# Mutating a helical minibinder against a YhcH/YjgK/YiaL family protein

A tryptophan on a loop was the landmark of this site, which also took in other aromatic residues and several charged side chains near the N-terminus. The target was a YhcH/YjgK/YiaL family protein from Synergistota, and the binder was a 67-residue miniprotein that met it with two helices.

Target sequence: MIYDTIDNFIKELPKFLPRAAELSAFLAAAREKSFDELEGADFSPLDLRFGEYDTKPAEEIPFEAHKRYWDLQIVVEGEELIGYAPLESLSPKTPYDEENDVAFYEGEGQELKLARGLAILLAPWEGHRPGTSAGKTPRHVRKIVVKLPWRP

Starting binder: SEEEREEAEEAREARYRRLRRRVTELFRRLHELAKAGATEEELEDLVEEFNETMEEMEEVEEEAARQ

This is the structural model for those sequences.
Amino acid sequence: MIYDTIDNFIKELPKFLPRAAELSAFLAAAREKSFDELEGADFSPLDLRFGEYDTKPAEEIPFEAHKRYWDLQIVVEGEELIGYAPLESLSPKTPYDEENDVAFYEGEGQELKLARGLAILLAPWEGHRPGTSAGKTPRHVRKIVVKLPWRP
Amino acid sequence: SEEEREEAEEAREARYRRLRRRVTELFRRLHELAKAGATEEELEDLVEEFNETMEEMEEVEEEAARQ
Repeated sequence: MIYDTIDNFIKELPKFLPRAAELSAFLAAAREKSFDELEGADFSPLDLRFGEYDTKPAEEIPFEAHKRYWDLQIVVEGEELIGYAPLESLSPKTPYDEENDVAFYEGEGQELKLARGLAILLAPWEGHRPGTSAGKTPRHVRKIVVKLPWRP
Repeated sequence: SEEEREEAEEAREARYRRLRRRVTELFRRLHELAKAGATEEELEDLVEEFNETMEEMEEVEEEAARQ
């Protein structure tokens, strides 16, 4: 797991990930542009998942992990907490859903803030719990997840 | 035997977990050095180690697929 600013991510990290040139261009745009501008632009062939939701209490959201993709998660508007844990420290809750590339888990982890200018990179074996509340009131979040193919 | 198969599977899973941890640590080190301004030449040995570790992971996955 790598958690840092977009400014630090863009330095050299894309060179070690698939779609390096396109990823670098996307990260540069994500520093400056709004969610709507990013959704309206063309970053093909990057697999970008645009999402919008209100945060929930952590007890309502399970941990999850994937097998086929790295996740690079970027909150563009609003803020959320994302829980992180090594998959080995979590207990399986659901079987792996091959169609959706996801399995759910129970456990505890480190809470990290996602807001504009911050990003988190998650490997397939890394558990995460996105979209939780930092305070008492649900927050509206607009987020982009970059799905990058797992190389092995 | 069934015991031999279970032992081999456990060993393979343990090796895969070690390799995943190593990949994660090497990737973090690559990021920290790059953030500090390291050049491609300064990263070369670490990149080679990362690629070797990725190749080992591919071998483990291929072995599992053959069994």

Every verdict on binding here, like every structure, came from computation rather than measurement. Each trial mutated the current lead, meaning the best design up to that point, and mutations were carried forward only when they improved on it.

## The central hydrophobic patch and the tryptophans

Trial 1 was F27H+E40Y. In helix 1 of the binder, F27 lay against target I2, L13, F16, L17, W70 and L121, while E40 in helix 2 formed a salt bridge with target K15. This variant's predicted binding was far weaker than that of the starting design, and it could not be placed reliably on the target. A polar histidine probably suited that greasy patch poorly, although the loss of the glutamate may have contributed.

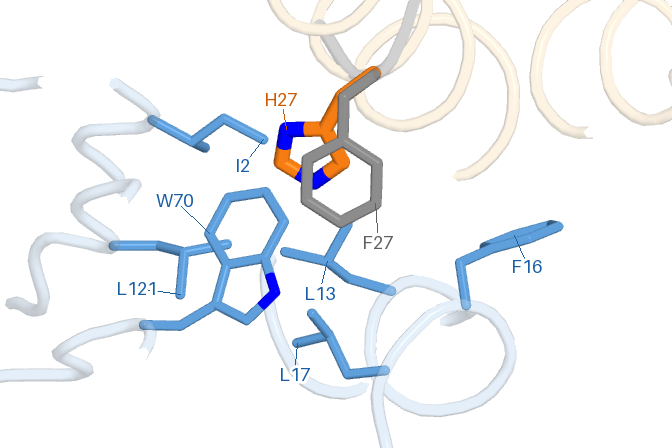
F27H laid onto the starting pose, with the old side chain in gray, the new one in orange, and target I2, L13, F16, L17, W70 and L121 in blue. Only one of the repeated predictions is pictured each time, with dashes for its possible hydrogen bonds; the discussion ignores those that don't recur across predictions.

Trial 2, F50W+M57A, changed helix 2, where F50 had no consistent partner and M57 rested on target W125 and W150. Modelled engagement of the target persisted about unchanged. The new W50 only grazed target F16 and W70, and A57 hardly reached W150. Either the methionine contributed little or the two mutations offset each other, and neither was kept.

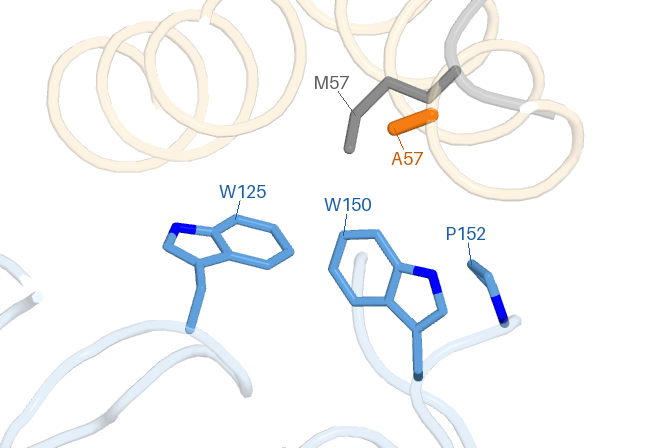
M57A beside target W125, W150 and P152.

## The target's N-terminal strand and helix

Trial 3 made R28Q+H31F in helix 1. R28 had brushed target M1 and I2, while H31 touched target I2, N8 and L13 and hydrogen-bonded to D4. The pair appeared to leave predicted affinity far higher, and this became the current lead.

Q28 hydrogen-bonded to the backbone of target M1, and F31 settled against target I2, D4, F9, E12 and L13. Binder V23, A34 and K35 also gained contacts, though E40 lost its salt bridge. Phenylalanine plausibly filled this partly nonpolar site well enough to repay the lost histidine hydrogen bond, but its contribution could not be separated from the glutamine's.

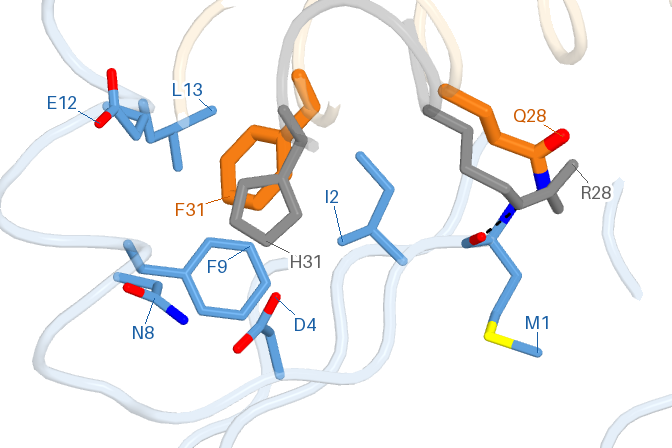
H31F and R28Q with target M1, I2, D4, N8, F9, E12 and L13.

Trial 4 was K35R+N51F. K35 in helix 1 paired with target D4 and touched N8 and E12, whereas N51 in helix 2 had no regular contact. Binding computed for this variant was far weaker than the current lead's. R35 formed salt bridges with target D4 and E12, and F51 reached F16. However, binder F31 lost its packing against D4 and E12, and V23 came away from target W70. The new contacts may have been made at the expense of a better overall fit.

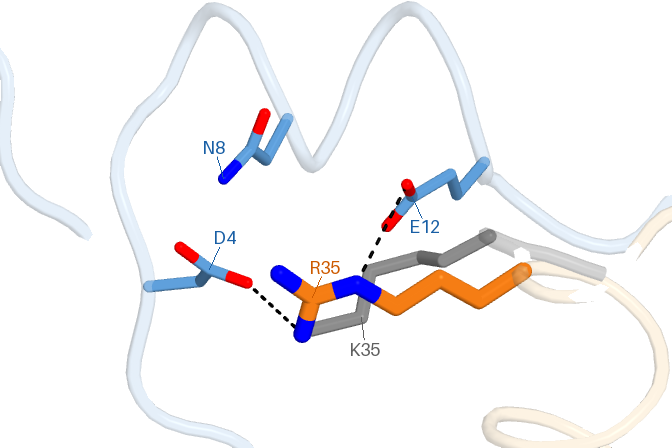
K35R near target D4, N8 and E12.

Trial 5 combined F31L+F50W. Binder F31 sat among target I2, D4, F9, E12 and L13, and F50 now leaned on target W150. Predicted engagement waned sharply, and no dependable bound arrangement emerged. Since F50W had been tolerated in trial 2, albeit in another background, losing the ring at position 31 was the likelier cause.

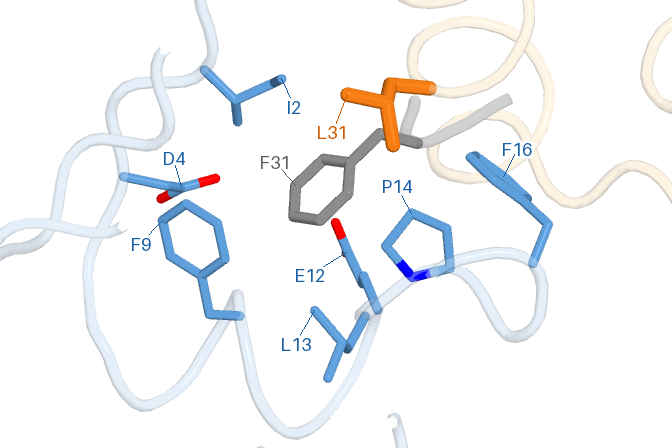
F31L among target I2, D4, F9, E12, L13, P14 and F16.

Trial 6, L30Q+F50L, altered a helix 1 leucine touching target F16 and the phenylalanine touching target W150. The mutations seemed to leave predicted affinity about where it was, and were not kept. Q30 still lay against F16, while L50 had no lasting contact. Glutamine's methylene groups may have stood in for leucine, and the ring at position 50 looked dispensable.

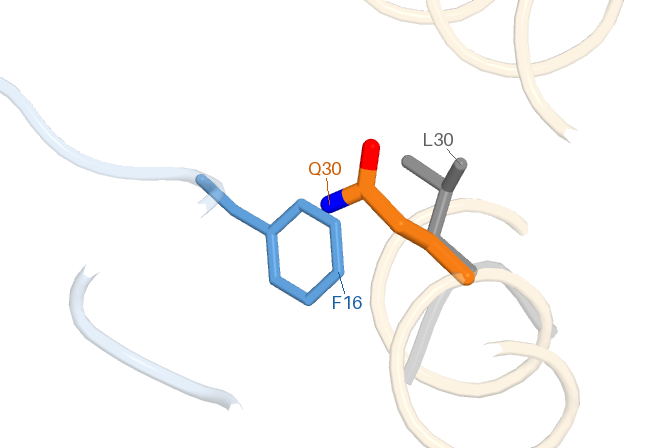
L30Q next to target F16.

Trial 7 was F31L+A34K. It replaced the ring lying between the target's first strand and helix, along with an alanine one turn further on that touched target E12 and F16. This variant was predicted to bind far more weakly than the current lead. Its position on the target was too uncertain to read contacts from. Lysine may have crowded the alanine's spot, but F31L was again a suspect.

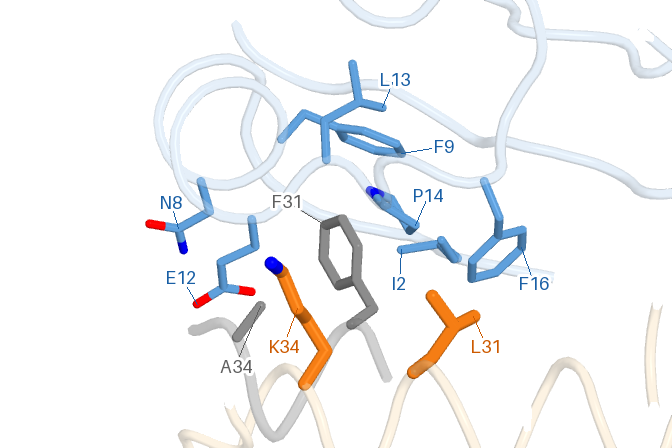
F31L and A34K with target I2, N8, F9, E12, L13, P14 and F16.

In trial 8, F31L+E55D, the same change at position 31 accompanied the shortening of a helix 2 glutamate that formed a salt bridge with target R151. Computed engagement fell steeply, again without a trustworthy placement. Aspartate might have fallen short of R151, but similar losses with different partner mutations pointed to F31L. Leucine is hydrophobic, yet it lacks the reach and flat face of phenylalanine.

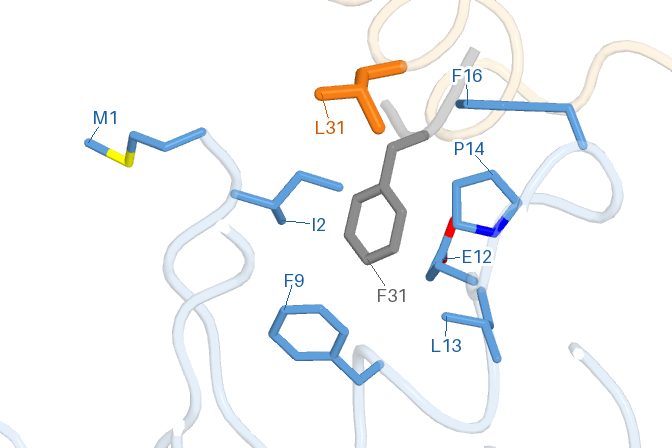
F31L with target M1, I2, F9, E12, L13, P14 and F16.

## Along the binding face of helix 1

Trial 9 made R20Q+F27V. Binder R20 rested on target W125, and F27 now contacted target I2, L13, F16, L121 and W150. Predicted affinity came out higher, so both mutations joined the current lead.

Q20 kept the packing against W125 and added a backbone hydrogen bond to it. V27 touched target I2, W70 and W150, and in this design binder F31 also reached target N8 and F16. A smaller but still nonpolar residue at position 27 may have let the helix seat better, which would fit the histidine result too. Neither mutation was tested alone.

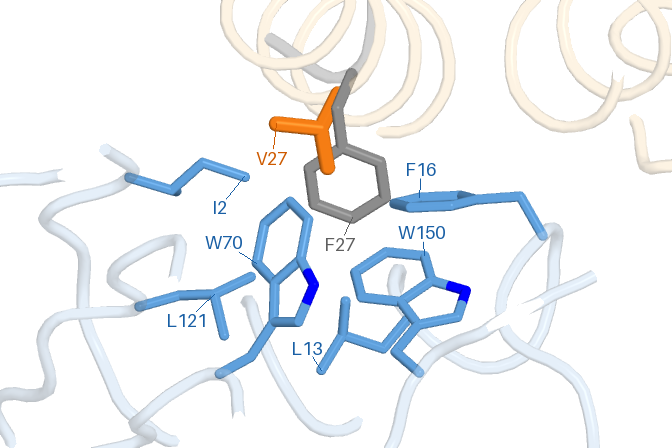
F27V with target I2, L13, F16, W70, L121 and W150.

Trial 10 was F31I+E58D. F31 contacted target I2, D4, N8, F9, E12, L13 and F16, while E58 in helix 2 only skimmed target R151 and P152. The variant's modelled binding was far weaker than the current lead's, and no convincing complex was found. Branched isoleucine apparently replaced the ring no better than leucine had, though an effect of E58D could not be excluded.

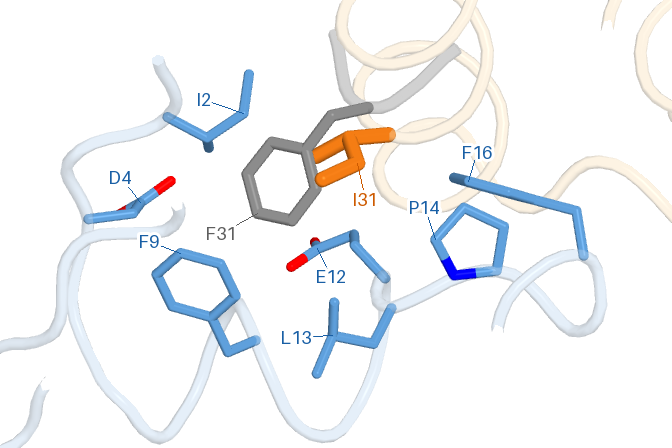
F31I among target I2, D4, F9, E12, L13, P14 and F16.

Trial 11, K35R+E40D, preserved both charges. K35 paired with target D4 and touched E12, and E40 was scarcely in contact with target K15. Predicted engagement waned. The replacements kept those same contacts, but binder Q28 lost its hydrogen bond to target M1, F31 lost D4, and V27 lost W150. As in trial 4, the bulkier arginine may have nudged helix 1 out of place.

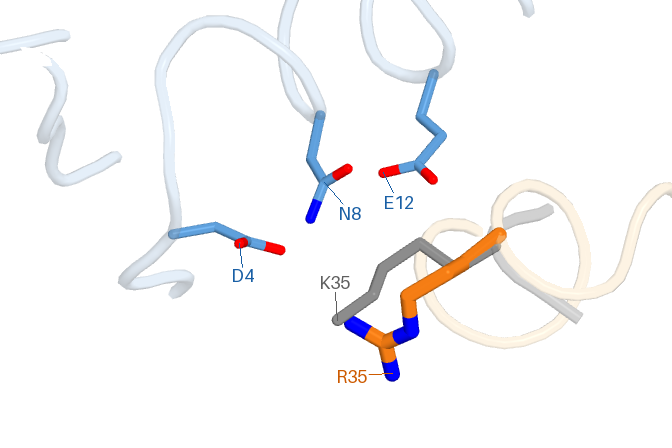
K35R alongside target D4, N8 and E12.

## The tryptophan loop and the target's C-terminal tail

Trial 12 was Q20R+M54P. Q20 had its packing and backbone hydrogen bond with target W125, and M54 in helix 2 lightly touched target W150. These mutations seemed to leave predicted affinity lower. R20 still packed but lacked the hydrogen bond, and P54 merely grazed target R151. Both the missing bond and proline's tendency to disrupt helices were reasonable explanations.

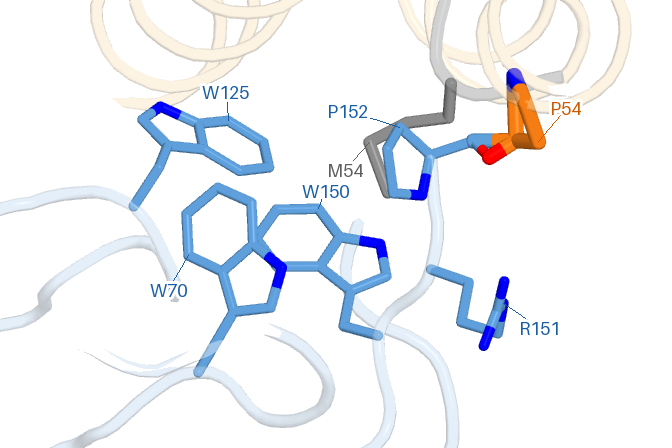
M54P with target W70, W125, W150, R151 and P152.

Trial 13 made A38M+E61L. A38, in the binder's loop, just reached target K15, while E61 in helix 2 formed a salt bridge with target R151. This variant's expected binding was weaker than the current lead's. M38 made no more of K15, L61 found no stable partner, and binder F31 lost target L13. The likely cost was giving up a charge pair with no packing in return.

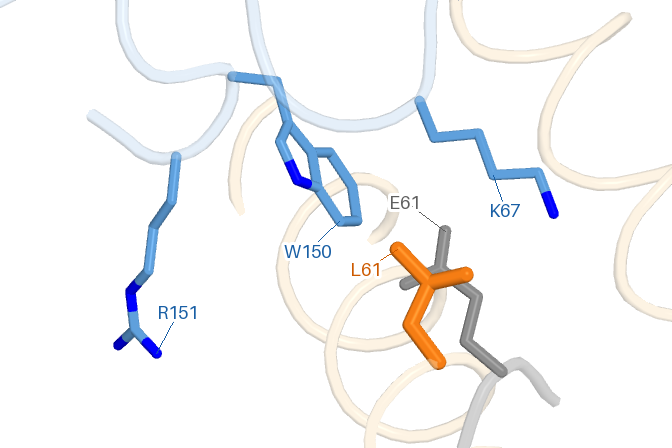
E61L near target K67, W150 and R151.

Trial 14 was T24V+E58V. T24 in helix 1 hydrogen-bonded to target W125, and E58 had only marginal contact with target R151 and P152. Modelled engagement intensified, and the variant became the current lead.

V24 packed against target W125 and E126, and V58 against W150 and R151. Target W150 also gained contact with binder M57 and E61 while losing V27 and F50. Small nonpolar side chains probably matched these tryptophan surfaces better than polar ones, although either valine could have supplied most of the gain.

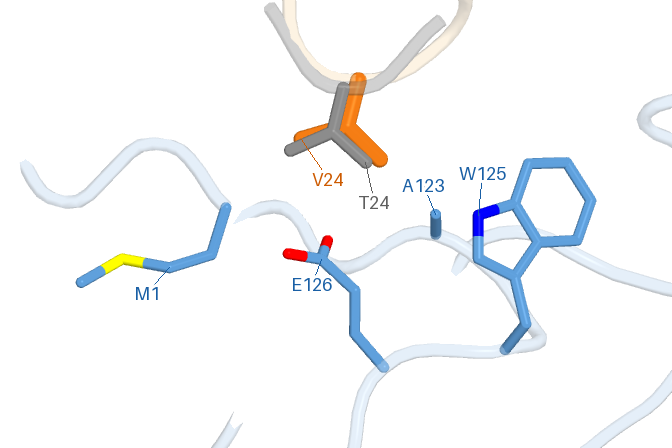
T24V with target M1, A123, W125 and E126.

## Around target F16

Trial 15, V47W+E61I, changed two helix 2 residues. V47 touched target F16, and E61 lay on target W150 while pairing with R151. Predicted affinity ended up lower. W47 spread over target F16, L17 and P18, but I61 made no sustained contact and binder V27 lost target I2. Together with trial 13, this suggested that the glutamate was worth keeping, though the tryptophan's bulk could also have hurt.

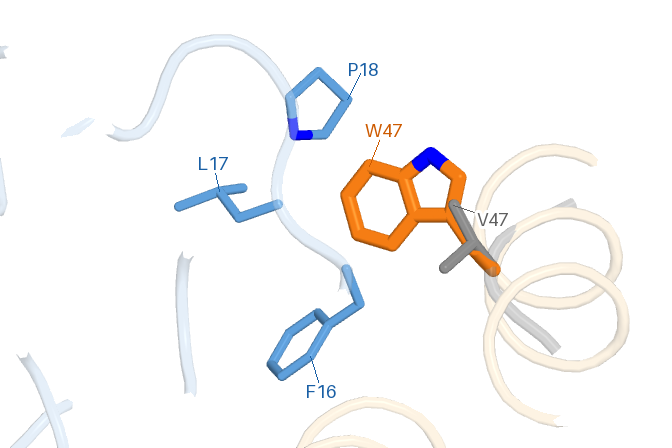
V47W beside target F16, L17 and P18.

Trial 16 was F31R+K35E. F31 occupied its site spanning target I2 to F16, and K35 paired with target D4 while touching N8 and E12. Binding predicted for this variant was far weaker than the current lead's. R31 formed salt bridges with target D4 and E12 but gave up N8, F9 and L13, and E35 put a negative charge near E12. The hydrogen bonds at binder Q20 and Q28 also disappeared. The new charge pairs probably could not offset the repulsion and lost packing.

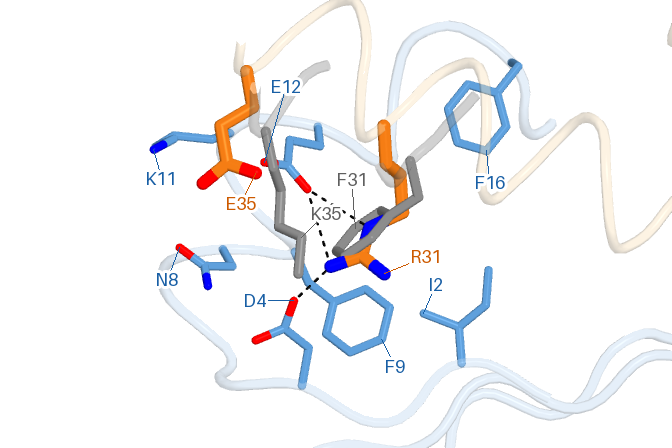
F31R and K35E with target I2, D4, N8, F9, K11, E12 and F16.

Trial 17 made N51W+M57Y. N51 had faint contact with target P152, and M57 lay across target W125 and W150. Computed engagement dropped heavily. W51 reached target P18 and W150, while Y57 retained only W125. Binder R21 gained a salt bridge with target E88, but F31 lost F16, V58 lost W150, and A34 lost its backbone hydrogen bond to K15. The larger rings may have displaced packing that already fitted well.

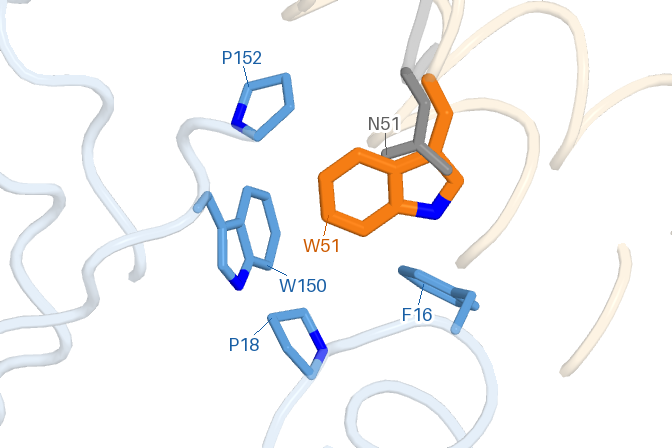
N51W with target F16, P18, W150 and P152.

## The whole interface

The best design came from trial 14 and carried R20Q+T24V+F27V+R28Q+H31F+E58V. It was predicted to bind far better than the starting design, and its interface was modelled with confidence.

Final binder: SEEEREEAEEAREARYRRLQRRVVELVQRLFELAKAGATEEELEDLVEEFNETMEEMVEVEEEAARQ

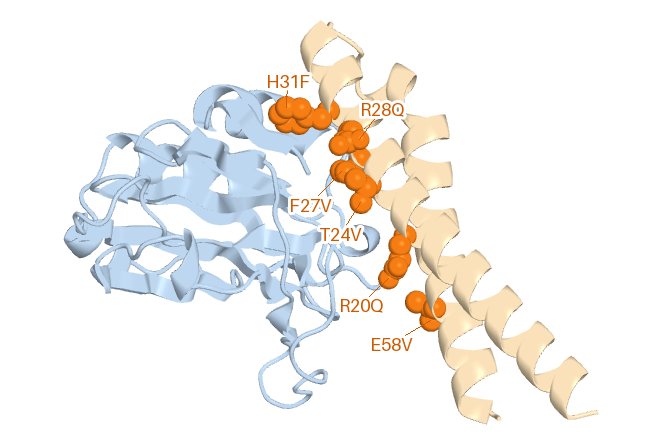
The final complex, with the target in pale blue, the binder in pale orange, and side chains that differ from the start as orange spheres.

Above all, the predictions favored phenylalanine at binder position 31, set against the target's N-terminal strand and helix. Around it they favored small nonpolar side chains: valine at 27 facing target I2 and W70, at 24 facing W125, and at 58 facing W150. The preferred polar residues were glutamines at 20 and 28, hydrogen-bonding to target W125 and M1, with lysine at 35 for target D4 and glutamate at 61 for R151. Because mutations came in pairs, these individual preferences remained inferences.

Binder positions 30 and 50 appeared tolerant. The predictions disfavored variants with leucine, isoleucine or arginine at 31, histidine at 27, arginine or glutamate at 35, proline within helix 2, an aliphatic residue at 61, or large aromatics at 47 and 51. Several of those added local contacts while loosening others along helix 1, so a new contact was best judged by what happened to the rest of the interface.